# Interface mutations in a nanobody designed against a lactose-specific EIIA component

The starting design is a 123-residue nanobody modelled against a helical surface of the PTS system lactose-specific EIIA component from the Terrabacteria group. All structures and outcomes described here are computed predictions, not experimental results.

Target sequence: MNREEATLLGFEIVAYAGDARSKLLEALNAAQAGEYDRAEELVAAADDCIVDAHKAQTSLLAKEAQGDDIELSVTLMHGQDHLMTTILLKDLMKHLIELYKRGS

Starting design: DVQLVESGGGLVQPGGSLRLSCAASGFTIRSKPLSWFRQAPGKEREFIGAIIGDNGAAYYADSEKGRFTISRDNSKNTLYLQMNSLRPEDTAVYYCAASKGALLSDEDNVEYWGQGTLVTVSS

A model of the two together, with the target as the first chain:
């Protein structure tokens, strides 16, 4: 995988992870407003975005497992950062929504 | 039935500008990866750039940096390619494409192609 391909793949991961993050933050706003069903729908939609980001990451892992050289790309590394922090936010969502429910 | 229909091609002088449109039907373009490719006479089809995600982030091949802008209008289900500072070597058939996944510059990942629109840049 050359640098241009790695950069494009990183951009794809950043875009999907960014969409997921936006949905998760909107879900928190919905939960703050007492709209818990809408919050859960937004979490599910964010998970779909994370699945798309994982497909891109899986293609990278498959190339590495085949022994292909993968050129360094700062954008690809940034894509991994975005995805990991977004997955962490998703994992916290159940707890964050529950806090809003208890504080209402 | 899925269709992608390009329009806006034509004859333009060097240094000029054109905006190409790609109207989609049979699917919603909002979250699907959308790309522009072109094929100059006697050359292989080449990737120009793509737009992905709900926020519409655009990315470009290194060869096209700075002259082309990809955008879309989700309410019109339409993809756009704004081309500025056109040169004779930009003469090609321009295609829009919808991809099913990763590595958008790979034609094998294209799920749907448009029919193409001819752009001629001639002095």
């Amino acid at each position: 995988m050359n640098r241009e391909e790695a950069t494009l793949l990183g951009f794809e991961i950043v875009a999907y992870a960014g969409d997921a993050r936006s949905k998760l933050l909107e879900a928190l706003n919905a939960a703050q407003a007492g709209e818990y069903d809408r919050a859960e729908e937004l979490v599910a939609a964010a998970d779909d975005c994370i699945v798309d980001a994982h497909k891109a990451q899986t293609s990278l892992l498959a190339k590495e497992a085949q022994g292909d050289d993968i050129e360094l790309s700062v954008t690809l590394m940034h894509g991994q950062d975005h995805l990991m922090t977004t997955i962490l936010l998703k994992d916290l969502m159940k707890h964050l929504i529950e806090l809003y429910k208890r504080g209402s | 039935d899925v269709q992608l229909v390009e329009s806006g091609g034509g004859l333009v002088q060097p240094g000029g500008s054109l905006r190409l449109s790609c109207a989609a039907s049979g699917f919603t373009i909002r979250s699907k990866p959308l790309s522009w490719f072109r094929q100059a006479p006697g050359k292989e089809r080449e990737f120009i750039g793509a737009i992905i995600g709900d926020n519409g982030a655009a990315y470009y091949a290194d060869s096209e940096k700075g002259r082309f802008t990809i955008s879309r209008d989700n309410s019109k289900n339409t993809l756009y390619l704004q081309m500025n500072s056109l040169r004779p070597e930009d003469t090609a058939v321009y295609y829009c494409a919808a991809s099913k996944g990763a590595l958008l510059s790979d034609e094998d990942n294209v799920e749907y192609w448009g029919q193409g629109t001819l752009v001629t840049v001639s002095s």

Numbering is sequential along each chain and follows no antibody scheme. In the binder's CDR2, I52 rests on target E12 and A15, and Y59 on target L8 and F11. Binder D54 and N55 make backbone hydrogen bonds with target D19, and D54 also forms a salt bridge with target K23. In CDR3, A102 meets target A56, while L103 and L104 make backbone hydrogen bonds with target E12. From the framework, F47 reaches target L8 and D62 reaches target E4.

## G53Y, A57M and Y59M

This mutant is predicted to bind far worse than the starting design. Binder Y59 originally covers target L8 and F11, whereas G53 and A57 only graze the surface. No reliable placement emerges for the mutant, and the lost ring cannot be separated from the bulk added nearby.

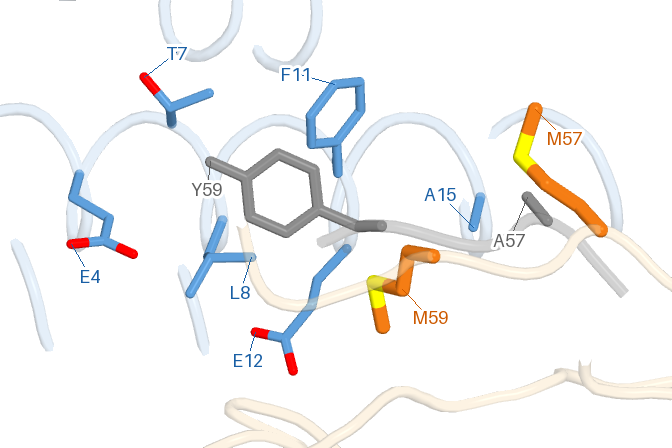
Binder Y59M and A57M are shown near target L8, F11 and E12, with old side chains gray, new ones orange and target residues blue. Only one of the repeated predictions is pictured each time, with dashes for its possible hydrogen bonds; the text goes by what most predictions agree on, which may be fewer bonds.

## P33L, A57L and Y59V

These changes seem to hurt predicted binding. Binder P33 and A57 initially skim target Y16 and F11, respectively. Valine may cover target L8 and F11 less well than Y59 does, but the mutant's position is uncertain and no single mutation can be blamed.

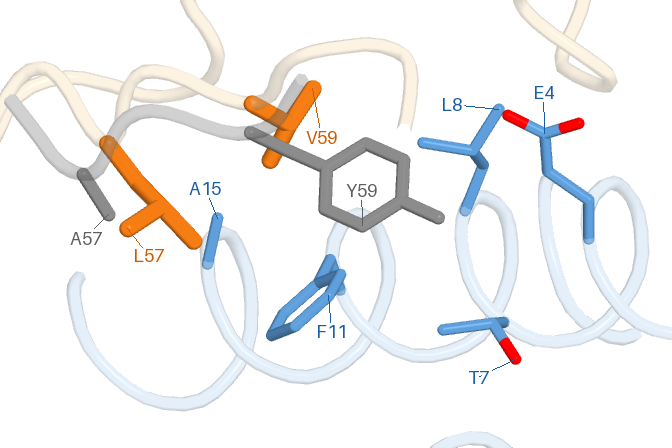
Binder Y59V and A57L appear beside target L8, F11 and A15.

## S105G

If S105G is made, the working design is expected to remain the better binder. Serine makes only marginal contact with target L8, and the mutant has no dependable pose, so contacts do not explain the loss. Glycine may make CDR3 too flexible here.

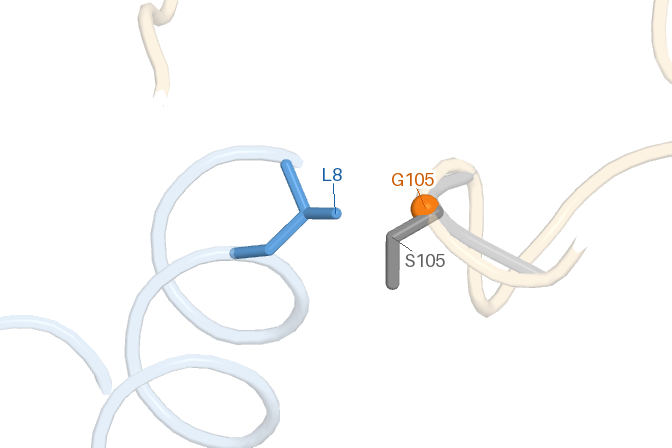
Binder S105G is shown with target L8.

## L104I

With L104I, the binder is predicted to hold the target less firmly. Leucine lies against target E12 and makes a backbone hydrogen bond with it. The new contacts are uncertain, but isoleucine branches closer to the backbone and may disturb that fit.

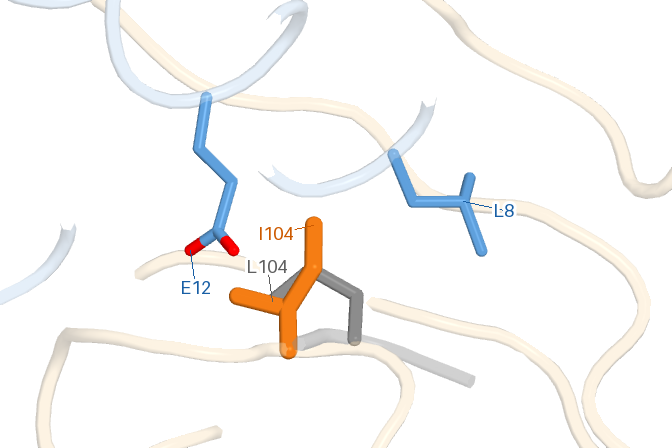
Binder L104I appears near target L8 and E12.

## G53N

The G53N mutant is computed to bind worse. Binder G53 sits at the edge of target D19, and the mutant cannot be placed with confidence. The loop may need a conformation or a close approach that glycine permits.

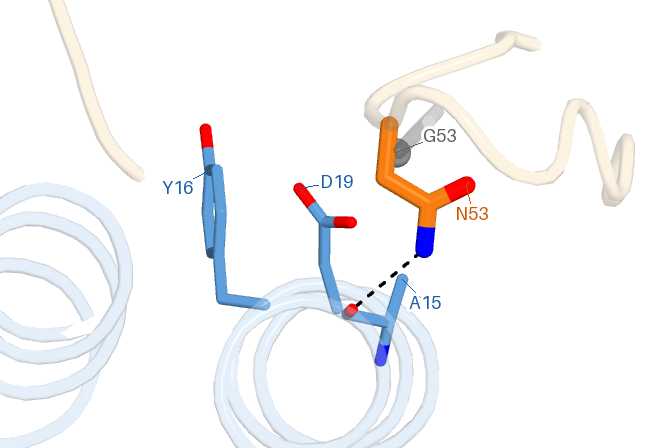
Binder G53N is drawn with target A15, Y16 and D19.

## S31G

The S31G change seems to do little to predicted binding. Neither residue at this CDR1 position touches the target consistently. Elsewhere, binder Y59 gains contact with target E12 and binder L103 leaves target E5. The starting sequence remains the working design.

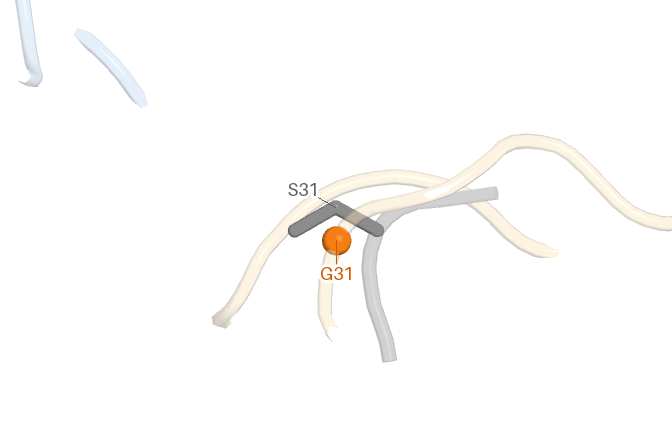
Binder S31G is shown with no target residue close enough to draw.

## G101P, A102G and S105N

If these mutations are made together, the working design is predicted to be outperformed. Binder G101 has no stable contact, whereas proline nestles against target Y16, D52, K55 and A56. Binder position 102 exchanges contact with target A56 for a backbone hydrogen bond to E12, and binder N105 settles against target L8, which serine only brushes. Binder L103 and L104 give up their backbone bonds to target E12, and L103 leaves target E5.

Proline plausibly adds buried surface while stiffening the loop, although its contribution is not isolated. All three mutations enter the working design.

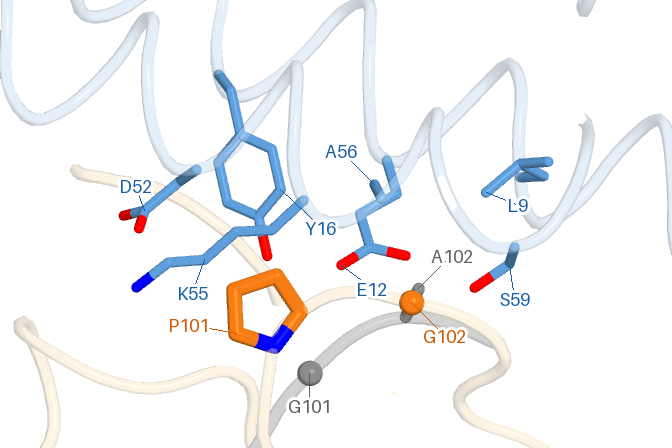
Binder A102G and G101P appear among target E12, Y16, D52, K55 and A56.

## A58F, P101V and G102R

With these mutations, the binder is modelled as holding the target far less firmly. They replace the well-packed proline, the glycine bonded to target E12 and an alanine that skims target F11. Crowding is a possible cause, but there is no trustworthy pose to confirm it.

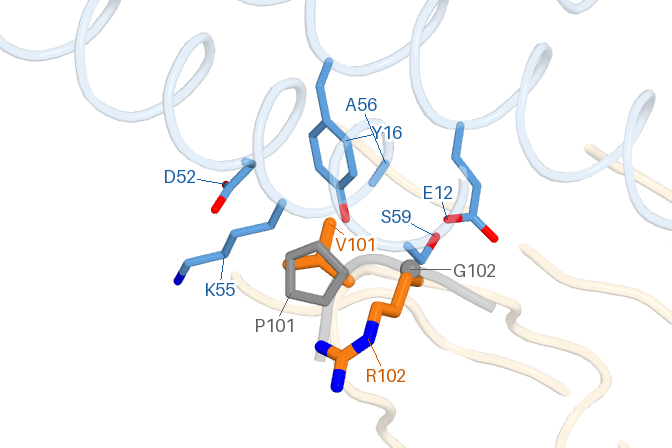
Binder P101V and G102R are shown near target E12, Y16, K55 and A56.

## P33A, D54E and G102V

This mutant is predicted to bind far worse. Binder A33 stays peripheral, and E54 keeps the backbone bond to target D19 and the salt bridge with K23. Binder V102 touches target K55 instead of bonding to E12, while L103 and L104 recover their original bonds to that glutamate. Binder P101 loses target K55, and binder F47 loses target L8. Valine may displace CDR3, though it is not tested alone.

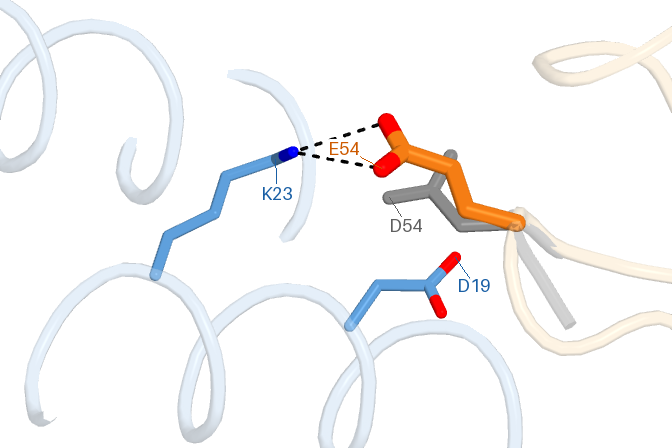
Binder D54E is drawn beside target D19 and K23.

## I52V

The I52V change appears neutral for predicted binding. Isoleucine spans target F11, E12, A15 and Y16, while the shorter valine retains only F11, suggesting that the wider coverage is dispensable. The working design keeps I52.

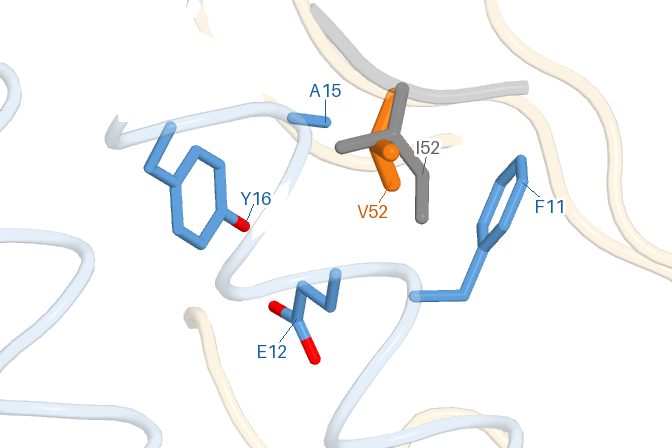
Binder I52V appears with target F11, E12, A15 and Y16.

## G53H

If G53H is introduced, the working design is expected to remain by far the better binder. Glycine scarcely reaches target D19, whereas histidine contacts D19 and A15 and hydrogen-bonds to the A15 backbone. These gains do not explain the result. As with asparagine, the cost may be strain in a loop suited to glycine.

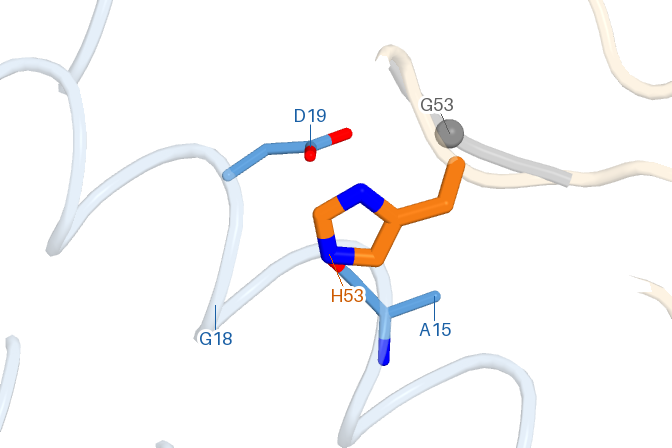
Binder G53H is shown against target A15, G18 and D19.

## G53Y, P101L and L103D

With this combination, the computed hold on the target is far weaker. Besides replacing binder G53 and P101, it puts a charge in place of L103, which in the working design lies against target S59 and K63. Lost nonpolar packing may contribute, but the new contacts are unresolved.

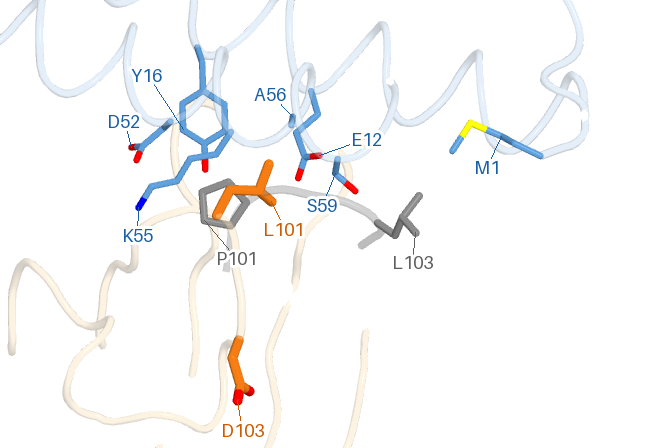
Binder P101L and L103D appear near target Y16, K55, A56 and S59.

## I52W, A58W and Y59S

This mutant is expected to bind far worse. Binder W52 adds target L8 to isoleucine's contacts, and W58 reaches target V14 and A15. Binder S59, however, loses tyrosine's packing against target L8 and F11 and its hydrogen bond to the E4 backbone. Binder A57 and D62 also release target F11 and E4, respectively. Added aromatic surface apparently fails to compensate and may itself distort the fit.

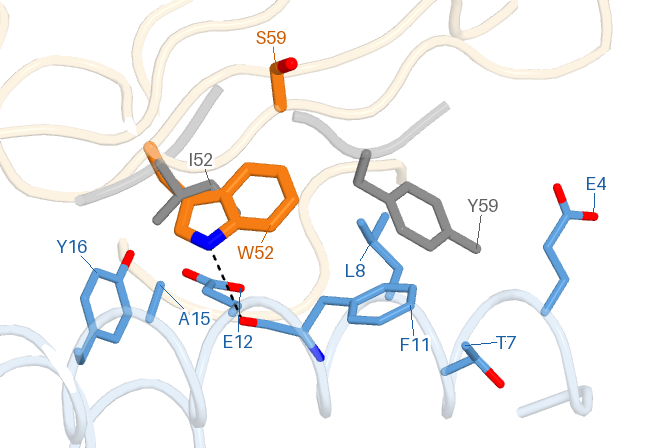
Binder I52W and Y59S are drawn with target E4, L8, F11 and Y16.

## Y59W, P101Y and L104N

These changes seem to hurt predicted binding severely. Larger rings replace binder Y59 and P101, both already in close contact with the target, and a polar amide replaces the leucine on target E12. Without a reliable pose, the cause remains open.

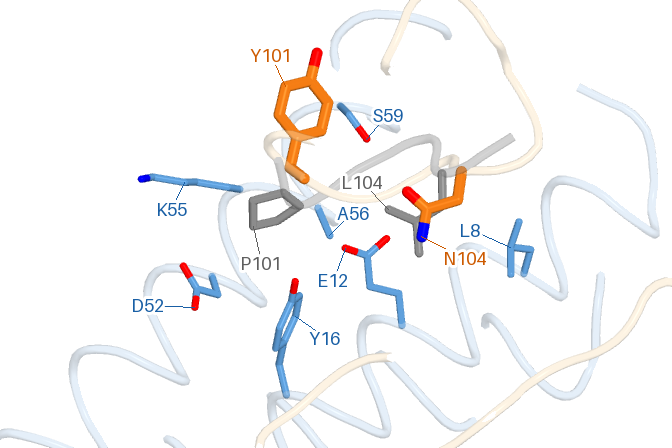
Binder P101Y and L104N are shown near target E12, Y16, D52 and K55.

## L104K

If L104K is made, the working design is predicted to stay the better binder. Lysine trades leucine's packing against target E12 for a salt bridge with it, and binder L103 regains target E5. Together with L104I, this suggests that leucine's shape matters more here than charge pairing.

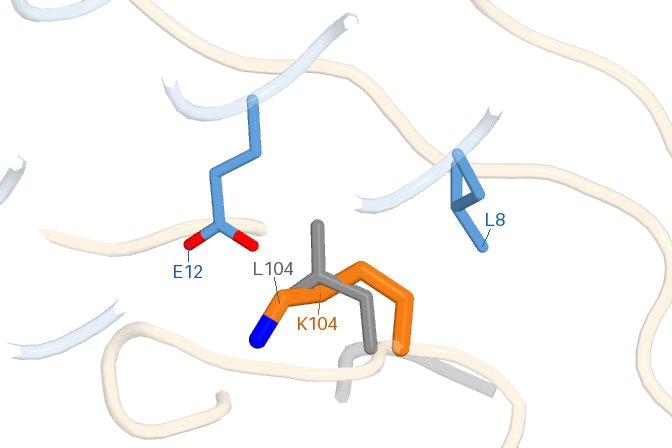
Binder L104K appears beside target L8 and E12.

## N55R

With N55R, the binder is predicted to hold the target more firmly. In the working design, asparagine only grazes target D19. Arginine lies along target G18 and D19, forming a salt bridge and a backbone hydrogen bond with the aspartate. Its length and charge probably suit this acidic site, outweighing the loss of binder D54's packing against target D19 and of binder D62's packing and backbone bond with target E4. N55R is carried forward.

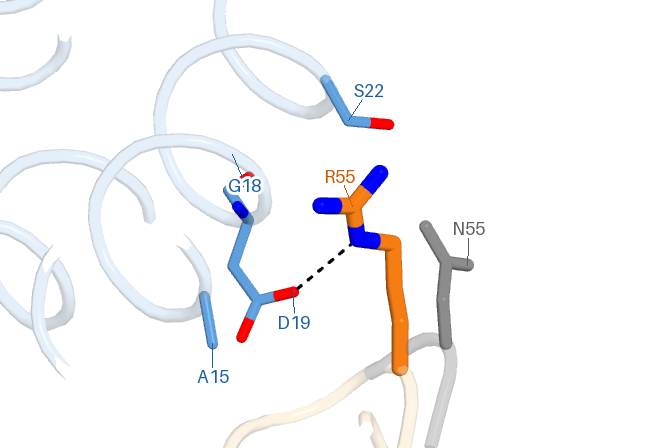
Binder N55R is shown with target A15, G18, D19 and S22.

## P33L, L103S and N105Y

These changes appear to weaken modelled binding greatly. Binder L33 gains packing against target E12, and Y105 extends from target L8 to E5. Binder S103, however, loses leucine's packing against target S59 and K63, and binder P101 leaves target A56. A poorer seating of CDR3 may be responsible, though the mutations cannot be judged separately.

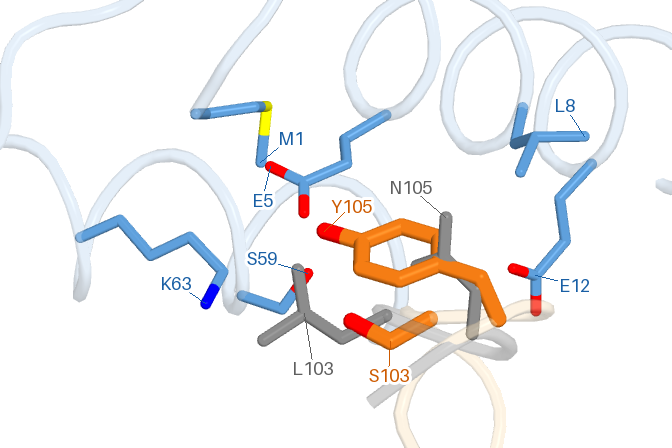
Binder N105Y and L103S appear among target E5, L8, S59 and K63.

## R30I, I52L and P101G

If these mutations are introduced, the working design is expected to remain much the better binder. Binder I30 removes a positive charge near target K23, and L52 preserves isoleucine's contacts, but G101 loses all of proline's. Binder L104 takes over from G102 in bonding to target E12, while binder L103 shifts from target S59 and K63 to E5 and L8. This partial return to the starting arrangement suggests, without isolating it, a role for proline in organizing CDR3.

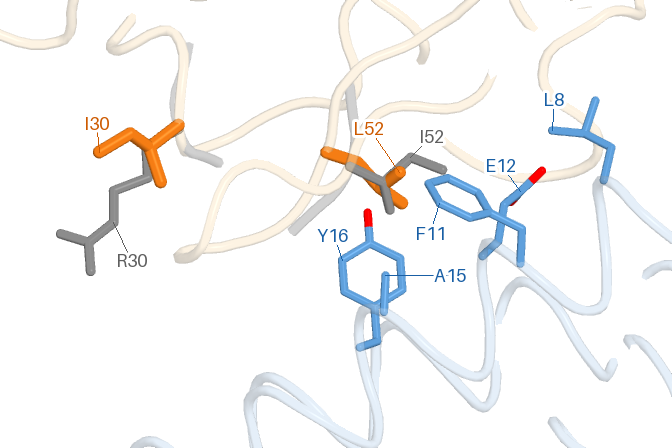
Binder I52L and R30I are shown in a view that includes target F11, E12, A15 and Y16.

## The design with N55R, G101P, A102G and S105N

The best design overall carries these four mutations. It is predicted to bind far better than the start, with moderate confidence in the modelled interface.

Final sequence: DVQLVESGGGLVQPGGSLRLSCAASGFTIRSKPLSWFRQAPGKEREFIGAIIGDRGAAYYADSEKGRFTISRDNSKNTLYLQMNSLRPEDTAVYYCAASKPGLLNDEDNVEYWGQGTLVTVSS

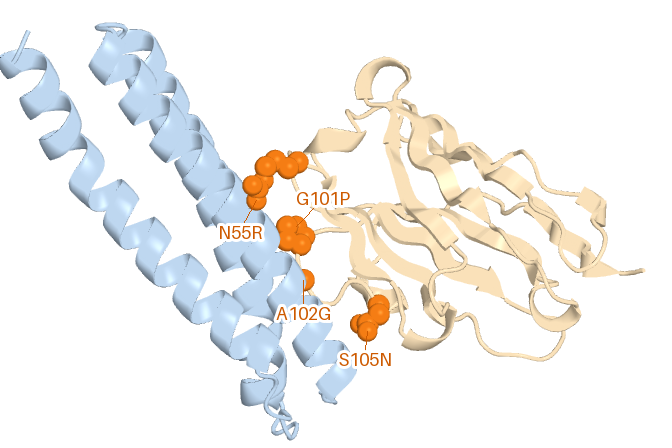
The whole final complex is shown with the target pale blue, the binder pale orange and side chains that differ from the start as orange spheres.

In CDR2, the predictions favor a long cationic side chain at binder position 55 for target D19, beside an acid at 54 paired with target K23. The nonpolar patch around target L8 and F11 is covered by binder F47, A57, Y59 and a medium aliphatic residue at 52, where isoleucine and valine serve about equally. In CDR3, they favor P101, G102 and N105 as a set, with proline against target Y16, D52, K55 and A56, glycine bonded to target E12, and asparagine on target L8. Leucines at binder 103 and 104 complete the packing against target S59, K63 and E12.

The predictions disfavor the side chains tried at binder position 53, isoleucine or lysine at 104, and glycine at 105. Every combination that replaces binder Y59, P101, G102 or L103 also fares worse, although those effects are not isolated. Extra bulk or an extra salt bridge is no guarantee of better predicted binding, and seems most useful where the loops keep their fit.